The binder covers a patch of helices and adjoining loops on RhaR, an HTH-type transcriptional activator from Pseudomonas. This surface mixes hydrophobic, polar and charged side chains.

Target sequence: MAQLHLTVALAPASEPRKSGIGGLSPQRERRVKQLILERLGESLEVTELAQACSLSRSHFSRAFKCSTGLSPQDWIRTQRIARAKLLIQHTGLSLTQISLECGFCDQAHFCHMFTRSEGINPFAWRCQAMRELKNQRPQPTTF

Starting minibinder, 65 residues: PPIDEEQRRLIRQGREGFRRALPEATDAEIDELVDLYMLAQYGEFSPEQKERFLSIVRRVLERAR

The predicted pose of the binder on its target:
């Protein structure tokens, strides 16, 4: 019935506090993520992100990974690929335009990184997305 | 220019990806898509190449009905 997203937390309710190994505060995490998302199409240096949090580069990288599970560089790459997927699905932009919009230095690098992330190249991803949309929208009167 | 190991890997991955995405495509259609994919690695994408790519995909999807 309506229990699709019900998650029963059977694990113990308490978890040890991570004393001495801190993630970013919620405010710093939100601020740095927003900064990354606003500047995805640009060059982003980890040192600049650390400075925005008033942290050293090494401290920032550890705290960011603690909070997000990913290094800053990997997190940025993940966001760039996620944006590329949205642009492939919702726009008619060329993959060259999409790669530049997402902050990749050229289309070959974009294709390489996208393939590592998704298991297929972005041209094939577009085909798969087109196929899935066709299968989800049966409209026999609109051919 | 000679095809190096990286280009051979890209061709292989391209064929596998397009075959998985478009199981109804013929081998000739897959070869065309891979050729377009390899041309795109040089950073030049023409409106003609885009339209050729899309026309192949549309043709395959119409046959799959």
């Amino acid at each position: 019935m309506a229990q699709l997203h019900l998650t029963v937390a059977l694990a113990p309710a308490s978890e040890p506090r991570k004393s001495g190994i801190g993630g970013l505060s919620p405010q710093r995490e939100r601020r740095v993520k927003q900064l990354i998302l606003e500047r995805l199409g640009e060059s982003l240096e980890v040192t600049e992100l650390a400075q925005a949090c008033s942290l050293s580069r090494s401290h920032f990288s550890r705290a960011f990974k603690c909070s997000t599970g990913l290094s800053p560089q990997d997190w940025i790459r993940t966001q760039r690929i996620a944006r590329a997927k949205l642009l492939i699905q919702h726009t008619g932009l060329s993959l060259t335009q999409i790669s530049l919009e997402c902050g990749f230095c050229d289309q070959a690098h974009f294709c390489h990184m996208f393939t590592r992330s998704e298991g297929i190249n972005p041209f094939a991803w577009r085909c798969q997305a087109m196929r899935e949309l066709k299968n989800q929208r049966p409209q026999p009167t609109t051919f | 220019p000679p095809i190096d190991e990286e280009q051979r890997r890209l061709i292989r991955q391209g064929r596998e990806g397009f075959r998985r995405a478009l199981p109804e495509a013929t081998d000739a259609e897959i070869d065309e898509l891979v050729d377009l994919y390899m041309l795109a690695q040089y950073g030049e994408f023409s409106p003609e190449q885009k339209e050729r790519f899309l026309s192949i995909v549309r043709r395959v999807l119409e046959r799959a009905r």

All structures and outcomes here are computed predictions, untested by experiment. Each variant mutates the reference, meaning the best binder so far, and is compared with it. The first reference is the starting design, which has no reliable placement on the target.

## Variant 1

Would the binder bind better or worse after F18->Q/Y37->F?

Result: Worse, by prediction. Helix 1 loses an aromatic ring and helix 2 a hydroxyl. Neither design docks convincingly, so contacts cannot explain the drop.

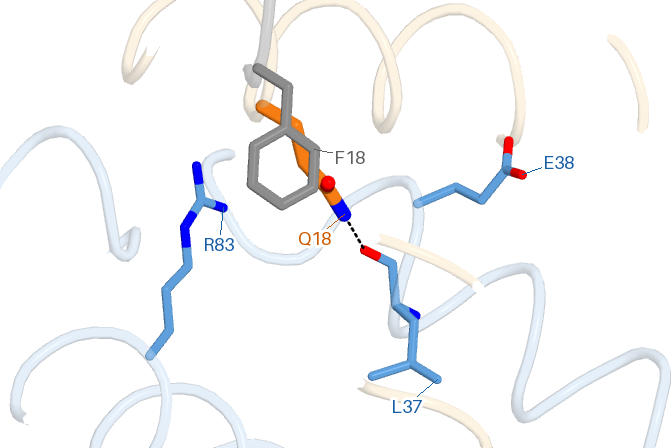
F18->Q near target L37, E38 and R83, with the old binder laid onto the new pose (old side chain gray, new orange, target blue). Only one of the repeated predictions is pictured each time, with dashes for its possible hydrogen bonds; only those that persist from model to model count as bonds in the text.

## Variant 2

Is the binder worse than the reference after Q41->F/L54->R?

Result: Yes, it is predicted to bind worse. Helix 2 gains a ring and helix 3 a positive charge, and the placement stays uncertain.

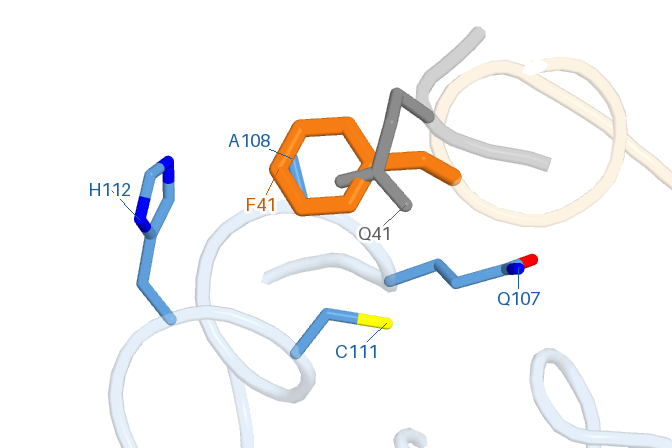
Q41->F near target Q107, A108, C111 and H112.

## Variant 3

Up, down or flat: binding after F53->L?

Result: Down, as modelled. Leucine keeps this helix 3 position hydrophobic but offers less surface than the ring. Without a trustworthy pose, the cause remains open.

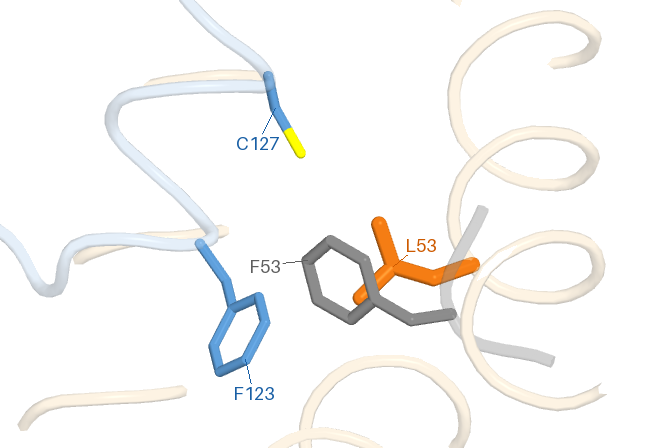
F53->L near target F123 and C127.

## Variant 4

Would L22->M/L61->T help or hurt the interaction?

Result: Hurt, in the prediction. A loop leucine becomes more flexible methionine, and a helix 3 leucine becomes small, polar threonine. No clear binding mode emerges.

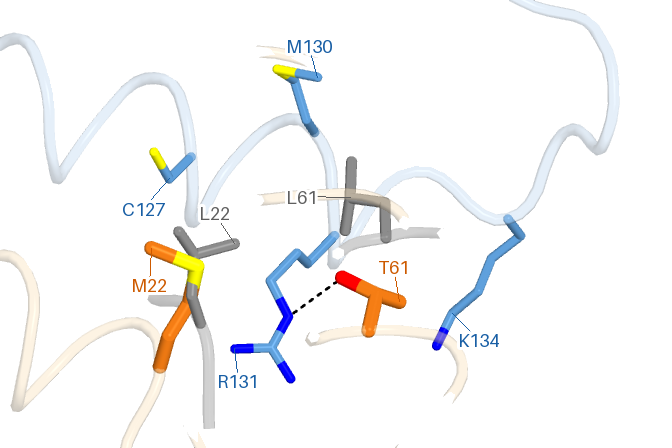
L22->M/L61->T near target C127, M130, R131 and K134.

## Variant 5

Would binding be better or worse after F53->Y?

Result: Worse, the prediction suggests. Tyrosine keeps the ring and adds a hydroxyl, but the pose is too uncertain to show why that costs anything.

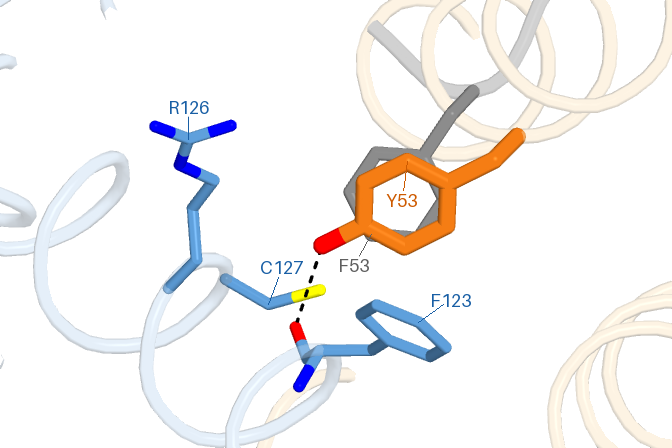
F53->Y near target F123, R126 and C127.

## Variant 6

Does L22->I make a worse binder than the reference?

Result: No, predicted binding is about the same. The loop isoleucine rests against target C127, a definite contact where none could be assigned before, yet it brings no clear gain. The starting design remains the reference.

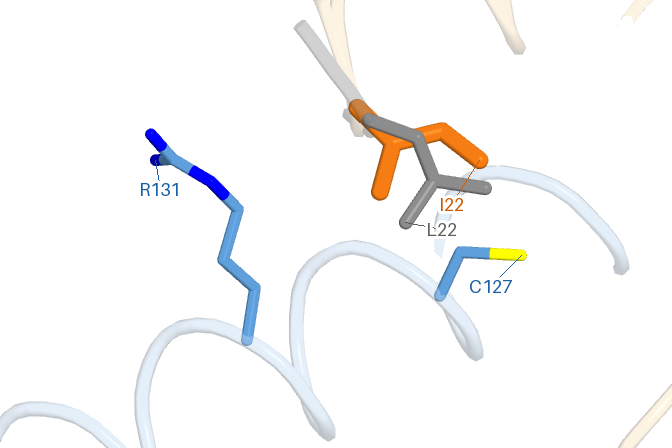
L22->I near target C127 and R131.

## Variant 7

Does binding go up, go down or stay flat after G17->D?

Result: Up, by prediction. Where glycine offers no side chain, aspartate reaches from helix 1 to lie against target I120 and hydrogen bond with both the backbone and side chain of target N121. A carboxylate is a good acceptor for such donors, and it probably anchors the helix to this target loop. This variant becomes the reference.

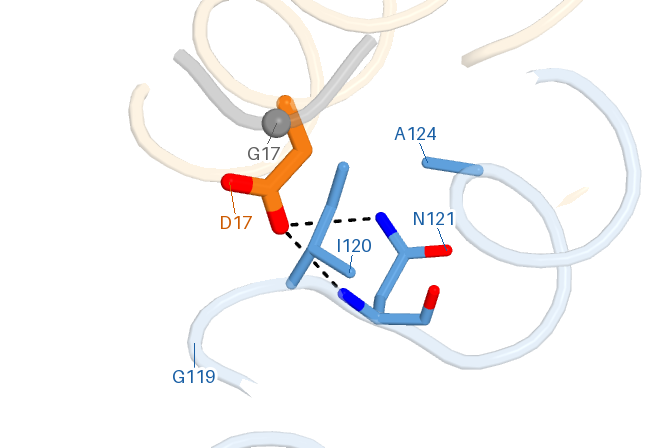
G17->D near target G119, I120, N121 and A124.

## Variant 8

Would A40->H help or hurt?

Result: Hurt, as computed. Alanine in helix 2 touches target F123 and makes a backbone hydrogen bond to target Q107. Histidine touches both but bonds to target T96 instead, while binder A21 loses its backbone bond to target R131. The larger side chain may nudge the whole binder out of position.

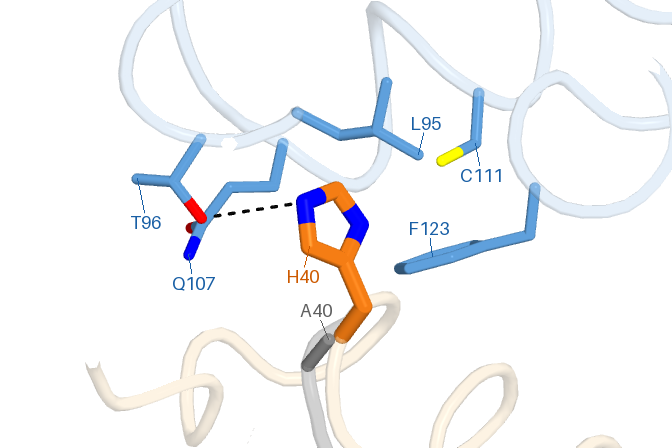
A40->H near target T96, Q107 and F123.

## Variant 9

Would the binder bind better or worse after K50->F?

Result: Far better, by prediction. Lysine in helix 3 hydrogen bonds to the backbone of target G92, whereas phenylalanine lies against target L93, S94 and R126. A rigid ring plausibly covers this patch better than a flexible, charged chain. F50 joins D17 in the reference.

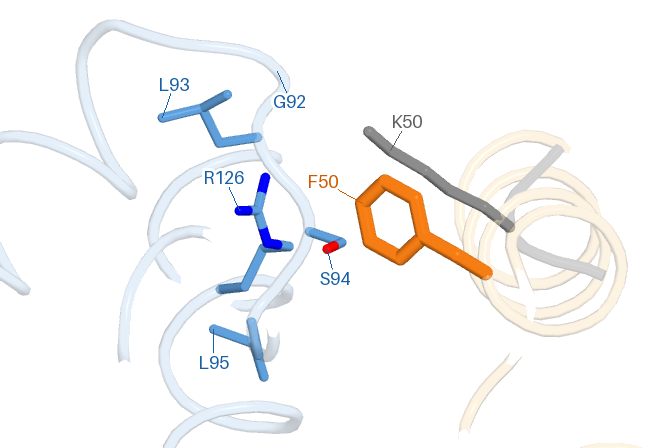
K50->F near target G92, L93, S94 and R126.

## Variant 10

Is the binder worse after D17->E/L54->H?

Result: Yes, its predicted binding is far worse. Glutamate keeps aspartate's contacts with target I120 and N121. Histidine keeps leucine's contact with target M130 and adds packing and a hydrogen bond with target R126. These contacts do not explain the loss, and neither mutation can be blamed alone.

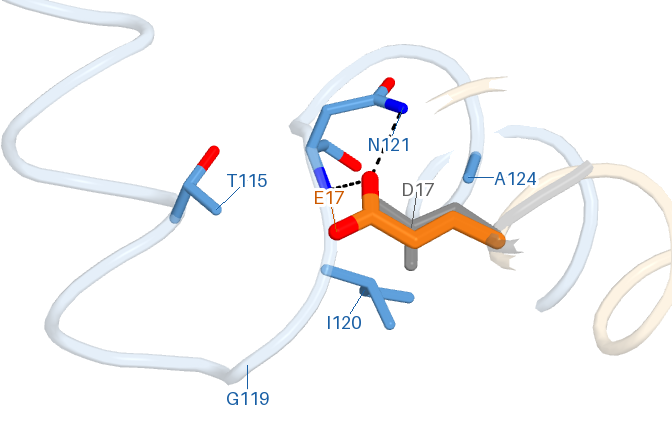
D17->E near target G119, I120 and N121.

## Variant 11

Up, down or flat: binding after A21->H/F50->M?

Result: Sharply down, as modelled. In the reference, binder A21 meets target A124 and Q128, and binder F50 meets target L93, S94 and R126. The variant no longer docks reliably. Crowding at 21, loss of the ring at 50, or both could be responsible.

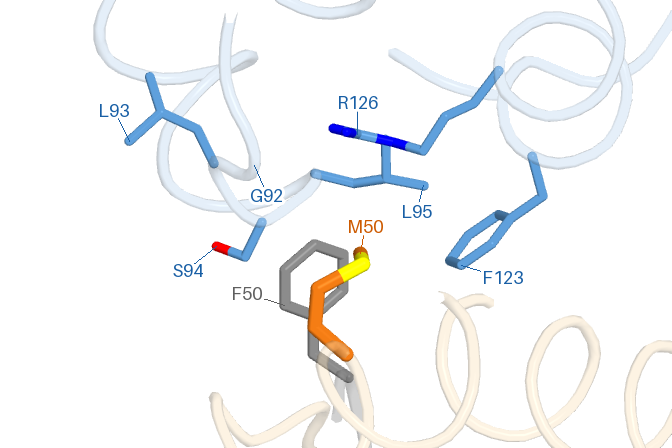
F50->M near target L93, S94 and R126.

## Variant 12

Would A21->V help or hurt the interaction?

Result: Neither, really, in the prediction. Valine keeps alanine's contacts with target A124 and Q128 and gains a backbone hydrogen bond to target R131, which binder P23 stops touching. There seems to be room for a little more bulk, but the reference keeps alanine.

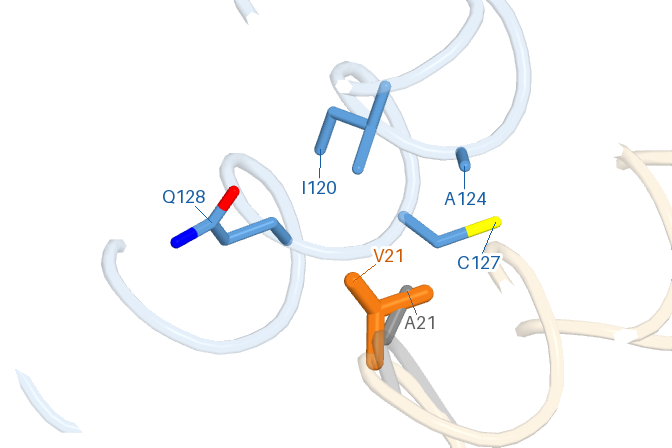
A21->V near target A124, C127 and Q128.

## Variant 13

Would binding be better or worse after F53->V?

Result: Much worse, by prediction. Phenylalanine sits against target F123 and C127, and with valine the binder's placement becomes uncertain. The short, branched side chain probably cannot reach across this hydrophobic patch.

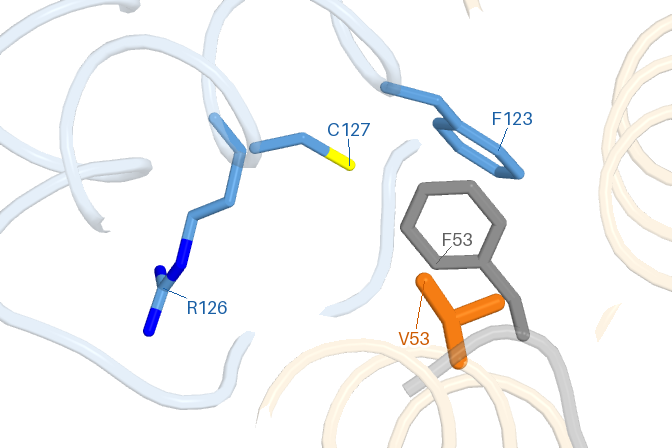
F53->V near target F123, R126 and C127.

## Variant 14

Does E16->R/F50->H make a worse binder than the reference?

Result: No, it is predicted to bind better. Neither residue at position 16 in helix 1 makes lasting target contact. Histidine at 50 gives up target L93 and R126, stays against S94 and hydrogen bonds to the G92 backbone, so a polar ring may suit this loop. Elsewhere, binder R20 gains contact with target I120, and binder L61 gains a backbone bond to target K134. The credit cannot be divided, and both mutations enter the reference.

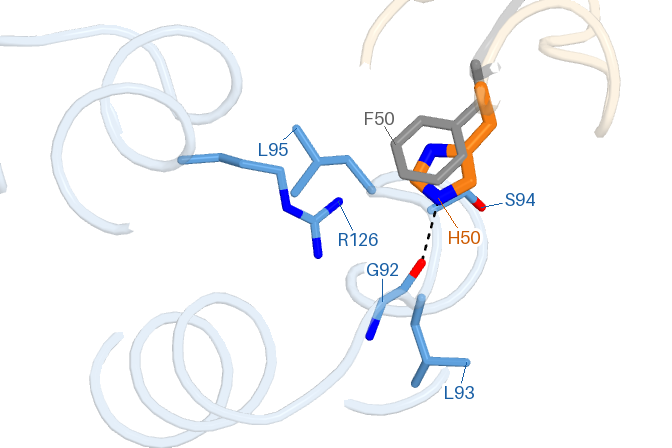
F50->H near target G92, L93, S94 and R126.

## Variant 15

Is binding up, down or flat after D17->K?

Result: Far down, as computed. Aspartate touches target I120 and N121 and bonds twice to the latter, while the lysine variant has no dependable pose. Lysine is long, positive and unable to accept hydrogen bonds with its side chain, which likely breaks the anchor.

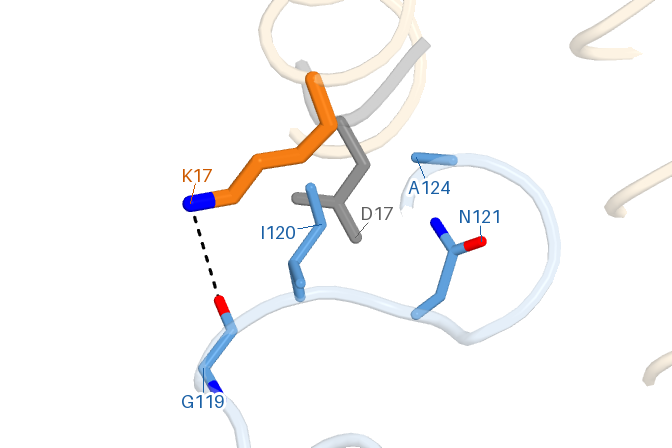
D17->K near target G119, I120 and N121.

## Variant 16

Would F18->Q alone help or hurt?

Result: Hurt, by prediction. Phenylalanine spans target F123, A124 and C127, while glutamine retains only A124. A polar amide appears to be a poor substitute for a ring on this hydrophobic surface.

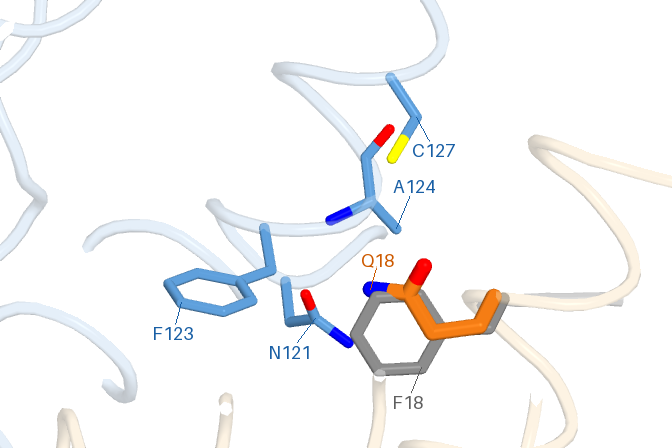
F18->Q near target F123, A124 and C127.

## Variant 17

Would the binder bind better or worse after D17->T/F53->R?

Result: Far worse, as modelled. The binder loses both the carboxylate that bonds to target N121 and the ring that now lies against target F123 and R126, and it cannot be placed with confidence. Arginine might also repel target R126, though the two mutations' effects cannot be separated.

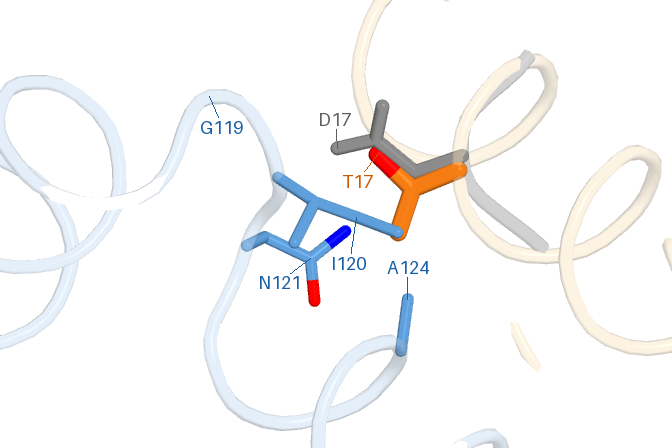
D17->T near target I120 and N121, with the variant laid onto the earlier design's pose.

## Variant 18

Is the binder worse after L61->I?

Result: No, it is expected to bind about the same. Both isomers touch target M130, R131 and K134. Backbone bonds from binder positions 61 and 21 to target K134 and R131, respectively, disappear, perhaps offset by a new salt bridge from binder E62 to target K134. The reference keeps leucine.

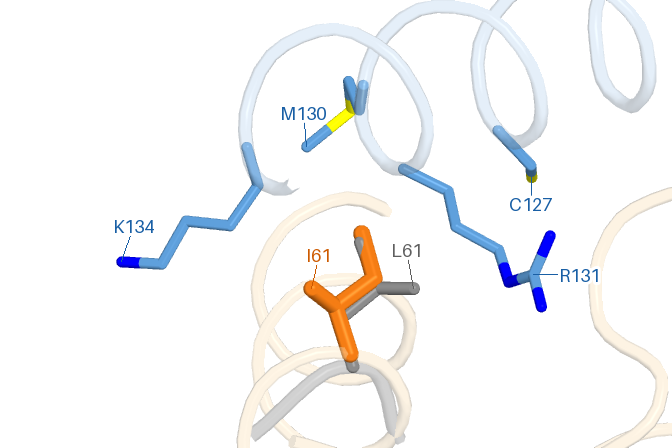
L61->I near target M130, R131 and K134.

## Variant 19

Up, down or flat: binding after A21->V, now alongside binder R16 and H50?

Result: Flat, by prediction. Valine preserves alanine's contacts with target A124, Q128 and R131 and also reaches target C127, while binder D17 loses its packing against target N121 but keeps the hydrogen bonds. Alanine stays.

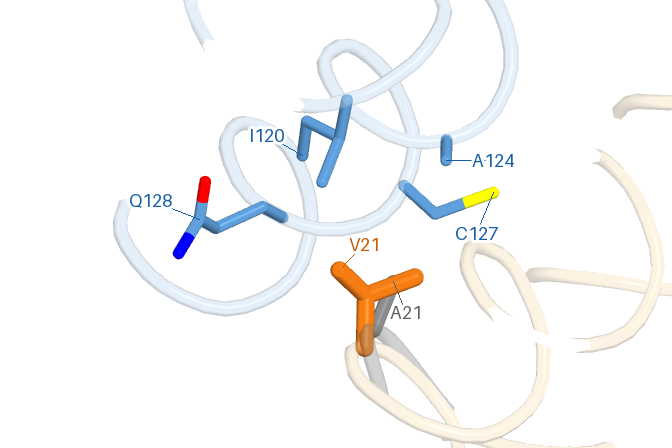
A21->V near target I120, A124, C127 and Q128.

## Which design comes out best?

Variant 14, which carries E16->R/G17->D/K50->H relative to the start, is the best. It has a confidently modelled interface and is predicted to bind far better than the starting design.

Final sequence: PPIDEEQRRLIRQGRRDFRRALPEATDAEIDELVDLYMLAQYGEFSPEQHERFLSIVRRVLERAR

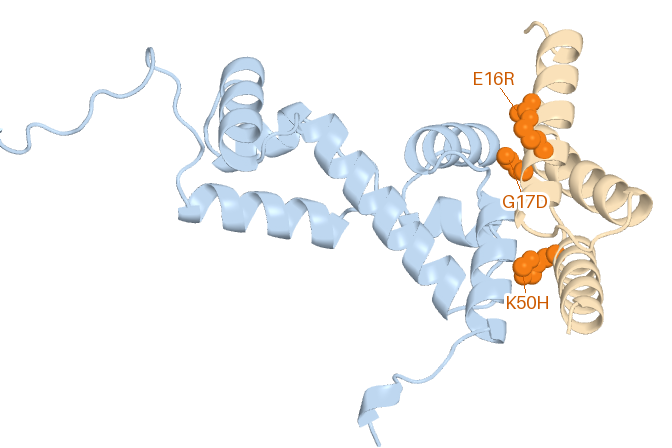
The final complex, with the target pale blue, the binder pale orange and the side chains changed by E16->R/G17->D/K50->H as orange spheres.

## What does this target want from a binder?

The predictions favor a hydrophobic center with polar anchors on the target's loops. Aspartate at binder position 17 supplies one anchor, at target N121. Lysine there fares far worse, as do glutamate and threonine, though those two appear only with a second mutation. At binder position 50, a ring is favored against the target's G92 to S94 loop: phenylalanine or, in the best design, histidine accompanied by binder R16.

In the center, binder F18 and F53 cover target F123 and its neighbors, and both are best left as phenylalanine. Binder Y37, A40 and F45 also surround target F123, while binder L22, L54, V57 and L61 cover the stretch around target C127 and M130. Binder R20 adds a hydrogen bond to the backbone of target G119, and binder E24 a salt bridge to target R131, though neither is tested by mutation.

Small side chains suit the close approaches, with alanine at binder position 40 and alanine or valine at 21. The predictions argue against histidine at 40, a positive charge at 17 and the loss of either central ring, and they show that added contacts alone do not guarantee a gain.